# Interface replacements in a nanobody against an Actinomycetes carrier domain-containing protein

The target was a carrier domain-containing protein from Actinomycetes: MTELPSTELPSTTATGTDLDGDPVEVVEAVWARALDMETIDPDDGFFDLGATSTMIVDVVRVLRGRWPDLRIVDVFAHATVRQLAAFLGDG

The starting nanobody was: ELQLVESGGGLVQAGGSLTVSCAASGFTFSKSDMGWSRQAPGKERELVAGISSGGIAAYADTVKGRFTISRDNAKNTLYLQMNSLKPEDTAMYYCARLINGRDGKDLGFYWGQGTQVTVSG

Folding the sequences together gives this model.
Amino acid sequence: MTELPSTELPSTTATGTDLDGDPVEVVEAVWARALDMETIDPDDGFFDLGATSTMIVDVVRVLRGRWPDLRIVDVFAHATVRQLAAFLGDG
Amino acid sequence: ELQLVESGGGLVQAGGSLTVSCAASGFTFSKSDMGWSRQAPGKERELVAGISSGGIAAYADTVKGRFTISRDNAKNTLYLQMNSLKPEDTAMYYCARLINGRDGKDLGFYWGQGTQVTVSG
Repeated sequence: MTELPSTELPSTTATGTDLDGDPVEVVEAVWARALDMETIDPDDGFFDLGATSTMIVDVVRVLRGRWPDLRIVDVFAHATVRQLAAFLGDG
Repeated sequence: ELQLVESGGGLVQAGGSLTVSCAASGFTFSKSDMGWSRQAPGKERELVAGISSGGIAAYADTVKGRFTISRDNAKNTLYLQMNSLKPEDTAMYYCARLINGRDGKDLGFYWGQGTQVTVSG
């Protein structure tokens, strides 16, 4: 299987995740779903929790439903719920 | 044609240092976000370092403080300086173009064939 996943961004309703909430809650929900966890401690590193390259792409694709300029490197650079939510809210 | 060609891998003793390089062609390197991924036997490929087109670097926690990513846009070359190497760093190291795409098209990673780094210890 190649590392180039789906190119289409889902709508907020198509993901099953509501993107309209507080950025901390949105980022937690999106990453928890990607990692198959119920919740994520806001200060735990995604990559310590087992995040893979494919999961990063999936998370960027979903979050672009609200933050269309989000890049893969941004998620990598802000690798906790708290850090990524702060980055997204600062915009 | 887009190509990423890694070099500089090898065998090194634990505690040692190694630099791997990536020659890039077929795209505008200076406008691209780049990174290094690695894959150990039996594990999935993980991104360990990334660098934006503007030169902002980020690292996985497992390599922070030991690895340095850098880029030379004049030579279309990406580097990973690896210090204080551990047996756990043993992996195939892949240069990666982080493809951000517009409209969600091409979102993903493109990577080369890899260069093996083996840390004996």

All structures and effects on binding described here were computed by a structure prediction model, not measured in a laboratory.

## CDR3 and position 52 of CDR2

Round 1 combined Lys105→Thr and Phe109→Val in the binder's CDR3 (numbered sequentially along the chain) and ranked lower than the starting design, which remained the incumbent. Phe109 had rested against target Ser53, Val57 and Ile72, whereas valine only grazed the last two. Neither residue at 105 held a steady contact, so the lost aromatic packing was the likelier cause.

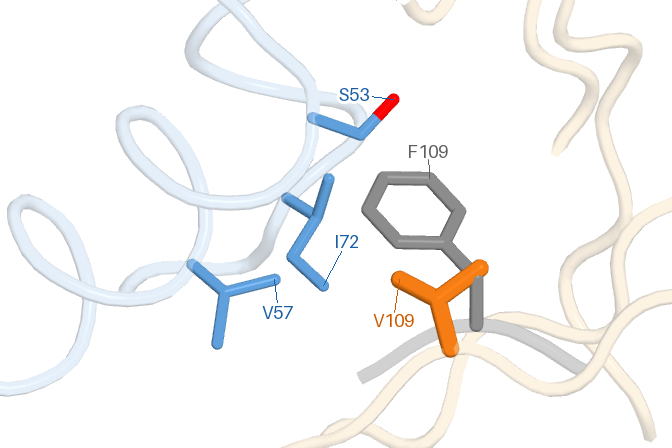
Phe109→Val, with the old side chain in gray, the new in orange, and target Ser53, Val57 and Ile72 in blue. Only one of the repeated predictions is pictured each time, with dashes for its possible hydrogen bonds; the text follows the consensus of the predictions, so the two can differ.

Gly104→Ala, in round 2, was predicted to be neutral and was not retained. Glycine had brushed target Arg64, while alanine lay against target Arg61, a contact that apparently added little.

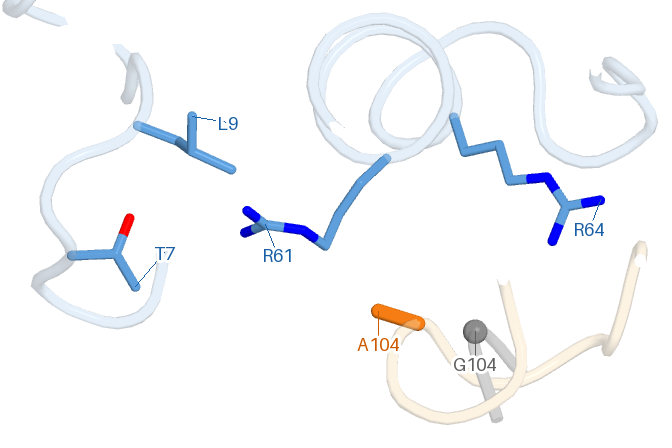
Gly104→Ala with target Thr7, Leu9, Arg61 and Arg64.

In round 3, Asp106→Asn ranked about level with the incumbent, which stayed. Neither side chain engaged the target steadily, and removing the charge made little difference, although binder Leu107 gained contact with target Arg64.

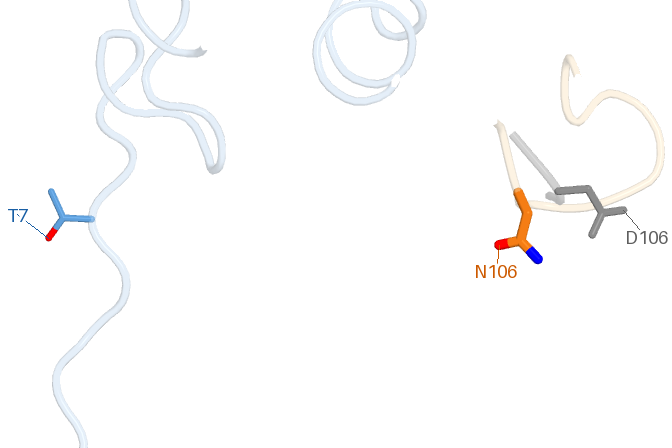
Asp106→Asn with target Thr7.

Round 4 paired Ser52→Asp in CDR2 with Arg102→Tyr in CDR3, giving a better predicted binder that became the incumbent. Ser52 had only skimmed target Arg71 and Val73, but aspartate formed a salt bridge with Arg71. Tyr102 lightly touched target Arg64, Pro68 and Asp69, where arginine had found no steady partner. Both replacements made the binder less positive near target arginines, which may have helped, though their contributions could not be separated.

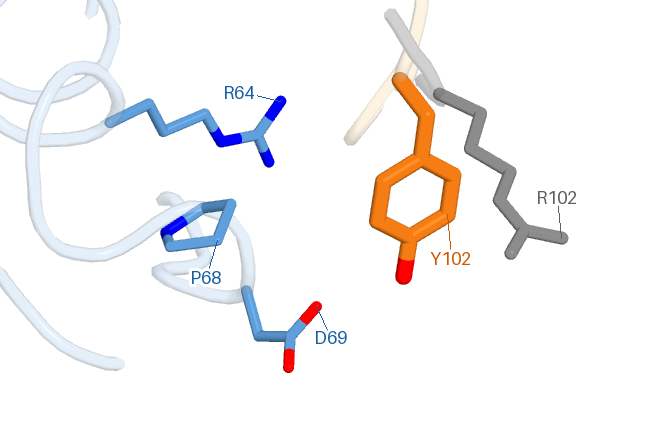
Arg102→Tyr with target Arg64, Pro68 and Asp69.

## CDR3 along the target's helices

Leu107→Gln was predicted to be strongly deleterious in round 5. Leucine had nestled among target Val57, Val60, Arg61 and Ile72, and glutamine kept only the valines. Binder Leu98 also lost target Ile72, and binder Trp111 lost target Ser53, although binder Asp33 gained target Val73. A polar amide probably suited this largely nonpolar surface poorly.

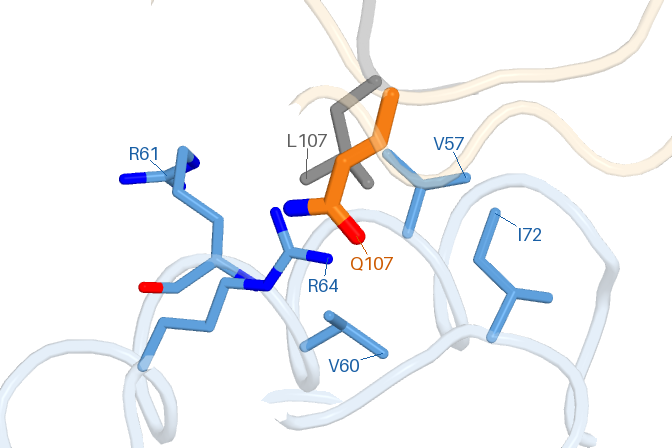
Leu107→Gln with target Val57, Val60, Arg61, Arg64 and Ile72.

Round 6 introduced Asn100→Ile and ranked far lower. Asparagine had lain against target Arg71 and hydrogen-bonded to the backbone of target Ile72. The variant could not be placed reliably, perhaps because isoleucine's branched, nonpolar side chain cannot form such a bond.

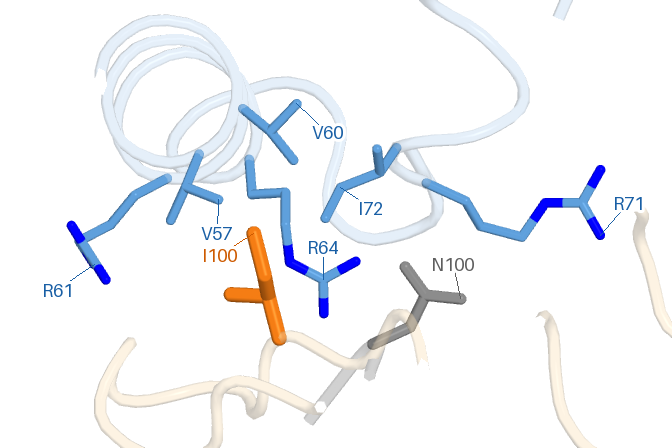
Asn100→Ile with target residues including Arg64, Arg71 and Ile72.

With Phe109→Trp, round 7 produced a much poorer predicted binder. Tryptophan kept contact with target Ser53 and Ile72, added a hydrogen bond to the Ser53 backbone, and exchanged target Val57 for Ile56. These contacts did not explain so large a loss, though the bulkier ring may have fitted less well.

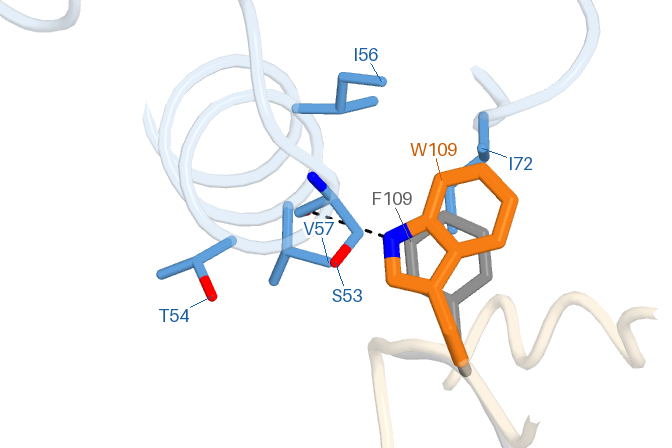
Phe109→Trp with target Ser53, Thr54, Ile56, Val57 and Ile72.

The round 8 design, carrying Tyr102→Trp and Gly108→Met, was far inferior by the score. Tyr102 had lightly met target Arg64, Pro68 and Asp69, and Gly108 had just reached target Val57 and Ile72. No dependable arrangement emerged for the variant. Added bulk at either site, or the loss of glycine's flexibility, could have disturbed the loop.

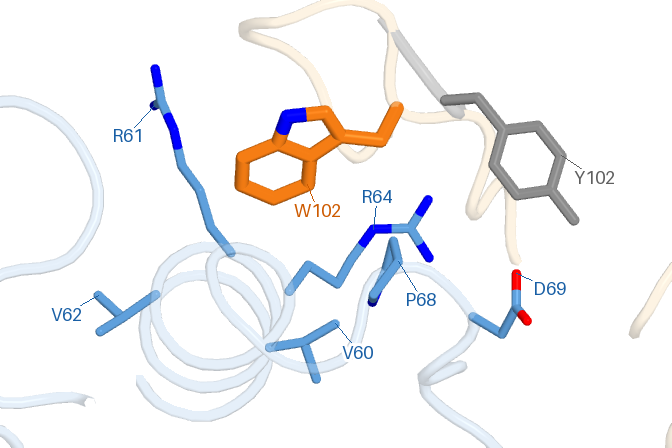
Tyr102→Trp with target residues including Arg64, Pro68 and Asp69.

In round 9, Lys105→Glu ranked higher and was carried forward. Neither residue contacted the target steadily. Elsewhere, binder Asp52 settled against target Arg71, binder Phe109 reached target Ile56, and binder Asp61 no longer lay near the like-charged target Asp48. The benefit appeared indirect, possibly because a more negative loop suited a site bearing several arginines.

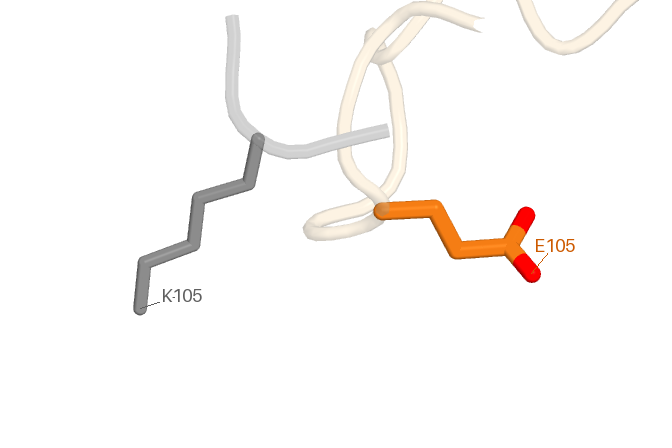
Lys105→Glu, with the old binder laid onto the new pose and no target residue near enough to be drawn.

## The surroundings of target Arg71 and Arg64

Round 10 placed Asp33→Arg in CDR1, which was predicted to be highly deleterious. Asp33 only grazed target Arg71 and Val73 in the incumbent, but had formed a salt bridge with Arg71 in the starting design. The variant's position was uncertain, plausibly because the two arginines repelled each other.

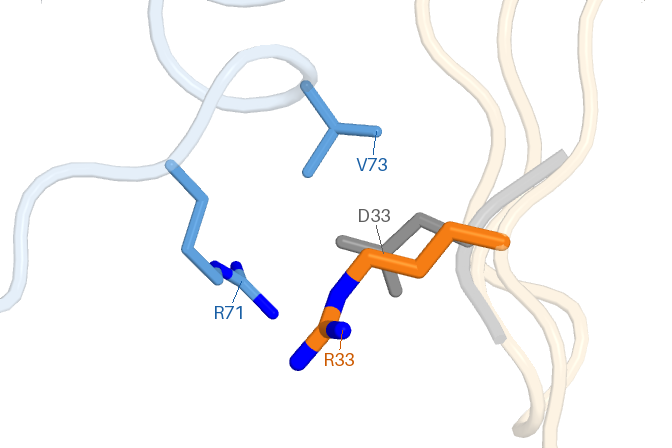
Asp33→Arg with target Arg71 and Val73.

Asn100→Asp, in CDR3, gave a poorer predicted binder in round 11. Aspartate preserved the contacts with target Arg64, Arg71 and Ile72 and added a salt bridge to Arg64. However, the packing gained in round 9 disappeared, and binder Asp61 again approached target Asp48. Those shifts, or the cost of partly burying a charge, may have outweighed the new bridge.

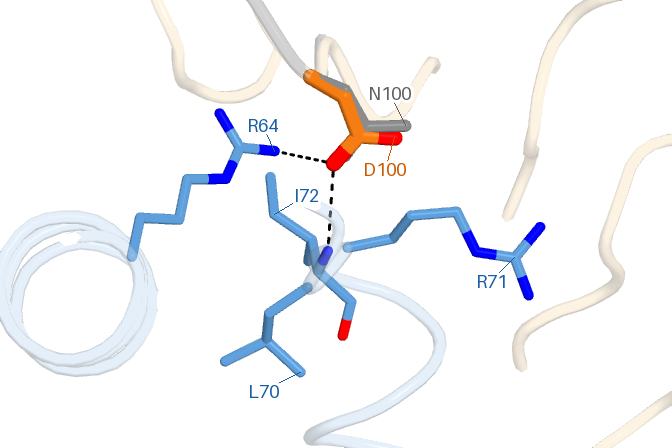
Asn100→Asp with target Arg64, Leu70, Arg71 and Ile72.

Round 12 joined Tyr59→Asn in CDR2 to Asn100→Pro, and the result was inferior by the score. Position 59 stayed in marginal contact with target Phe76. Proline retained the backbone hydrogen bond to target Arg64 but lost target Arg71 and Ile72, and the contact changes of round 9 were again reversed. Position 100 therefore seemed the likelier source of the decline.

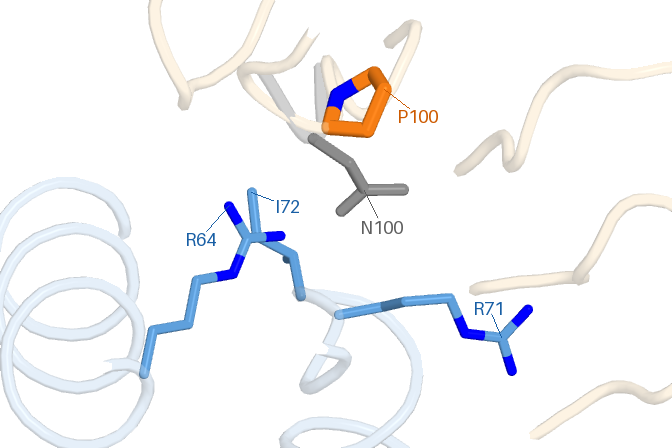
Asn100→Pro with target Arg64, Arg71 and Ile72.

## CDR2 and CDR3 around target Ile72, Val73 and Phe76

In round 13, Gly50→Trp in CDR2 together with Phe109→Asn ranked far lower. Gly50 had scarcely reached target Val73 and Phe76, while Phe109 had covered target Ser53, Ile56, Val57 and Ile72. The variant had no trustworthy placement, which could have reflected crowding by tryptophan, loss of the phenyl ring, or both.

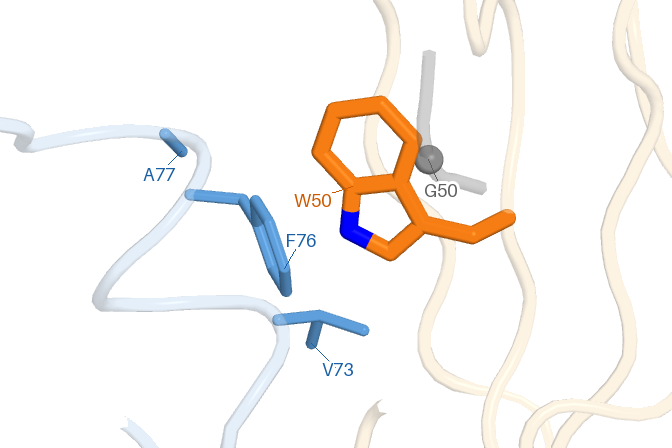
Gly50→Trp with target Val73, Phe76 and Ala77.

Gly50→Leu alone, in round 14, was superior by the score and entered the incumbent. Leucine packed against target Val73 and Phe76, apparently filling nonpolar space that glycine had left open. Binder framework residue Leu47 also gained target Ser53. The improvement came even though binder Asp52 and Leu98 each lost some packing and binder Asp61 returned toward target Asp48.

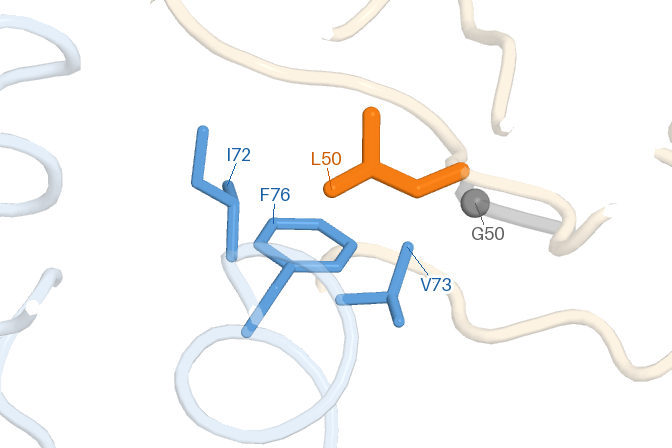
Gly50→Leu with target Ile72, Val73 and Phe76.

Round 15 combined Asp52→Glu with Leu98→Asp in CDR3 and yielded a far poorer predicted binder. Glutamate kept the salt bridge to target Arg71 and added contact with target Val73, whereas Asp98 lost leucine's hold on target Ile72. Binder Tyr102 also lost hydrogen bonds it had by then formed with target Arg64 and Pro68. A charge beside a hydrophobic patch was the more plausible cause, although it was not tested alone.

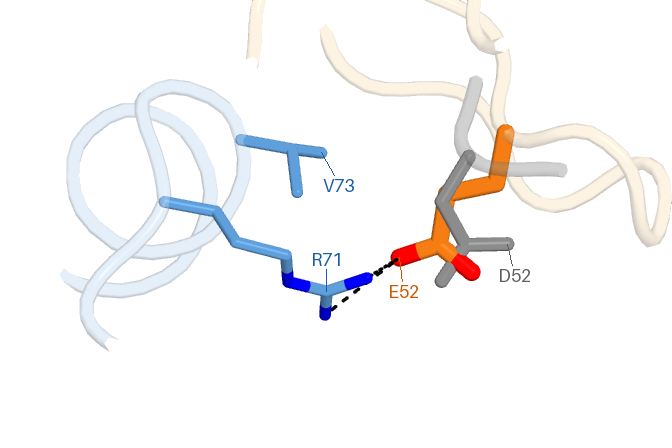
Asp52→Glu with target Arg71 and Val73.

Tyr59→Pro left the ranking essentially unchanged in round 16 and was not adopted. Both residues merely brushed target Phe76, suggesting that the aromatic ring contributed little.

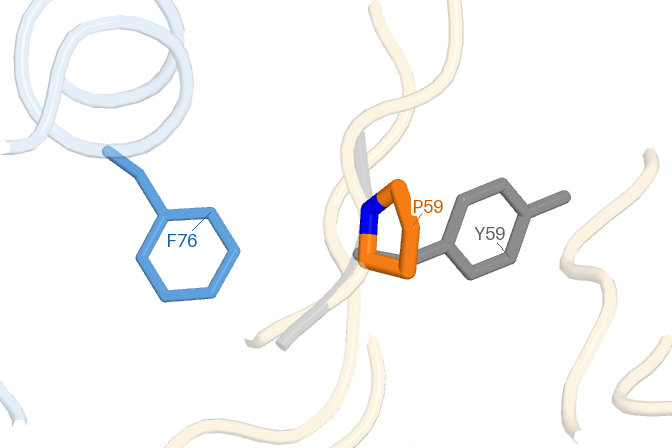
Tyr59→Pro with target Phe76.

In round 17, Leu50→Gly with Tyr102→Pro was predicted to be strongly deleterious. Glycine gave up the packing against target Val73 and Phe76. Tyr102 had lain against target Arg64 and hydrogen-bonded both to it and to the backbone of target Pro68, Asp69 and Leu70, whereas proline made no lasting contact. Undoing round 14 probably explained part of the loss, and removing this polar network may have added to it.

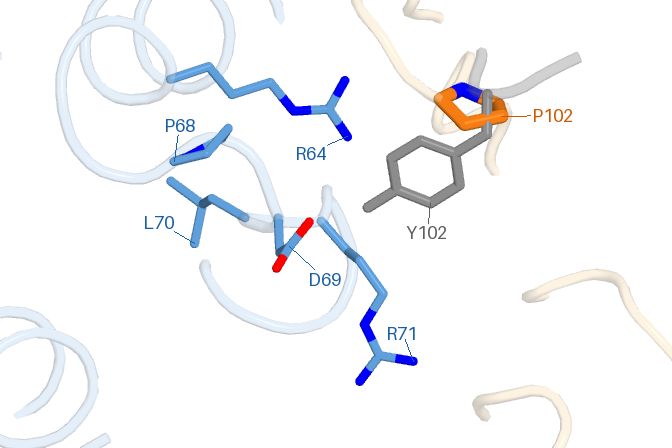
Tyr102→Pro with target Arg64, Pro68, Asp69, Leu70 and Arg71.

## The interface as a whole

The best design, from round 14, carried Gly50→Leu, Ser52→Asp, Arg102→Tyr and Lys105→Glu. It ranked far higher than the starting nanobody, and its interface was predicted with confidence.

Its sequence was: ELQLVESGGGLVQAGGSLTVSCAASGFTFSKSDMGWSRQAPGKERELVALIDSGGIAAYADTVKGRFTISRDNAKNTLYLQMNSLKPEDTAMYYCARLINGYDGEDLGFYWGQGTQVTVSG

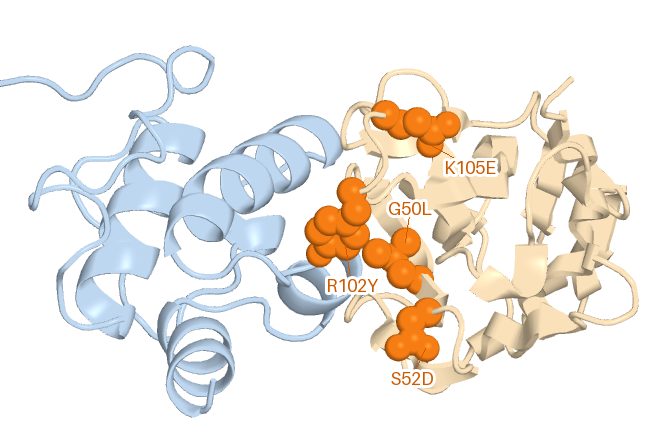
The final complex, with the target in pale blue, the binder in pale orange, and side chains that differ from the start as orange spheres.

The predictions favored a binder with a closely fitted hydrophobic center. Binder Leu98, Leu107 and Phe109 covered the target surface around Val57, Val60 and Ile72, while binder Leu47, Leu50 and Ala58 covered the area of target Val73, Phe76 and Ala77. At the rim they favored polar partners: binder Asp33 and Asp52 for target Arg71, and binder Asn100 and Tyr102 for target Arg64 and the nearby backbone. Glutamate was preferred to lysine at binder position 105 despite making no steady contact.

The predictions disfavored glutamine at binder position 107, arginine at 33, tryptophan at 109 and every tested substitute for Asn100. Paired replacements argued less directly against a charge at 98, smaller residues at 109, tryptophan at 50, and replacing Tyr102 or Gly108. An extra hydrogen bond or salt bridge did not by itself ensure a better predicted binder.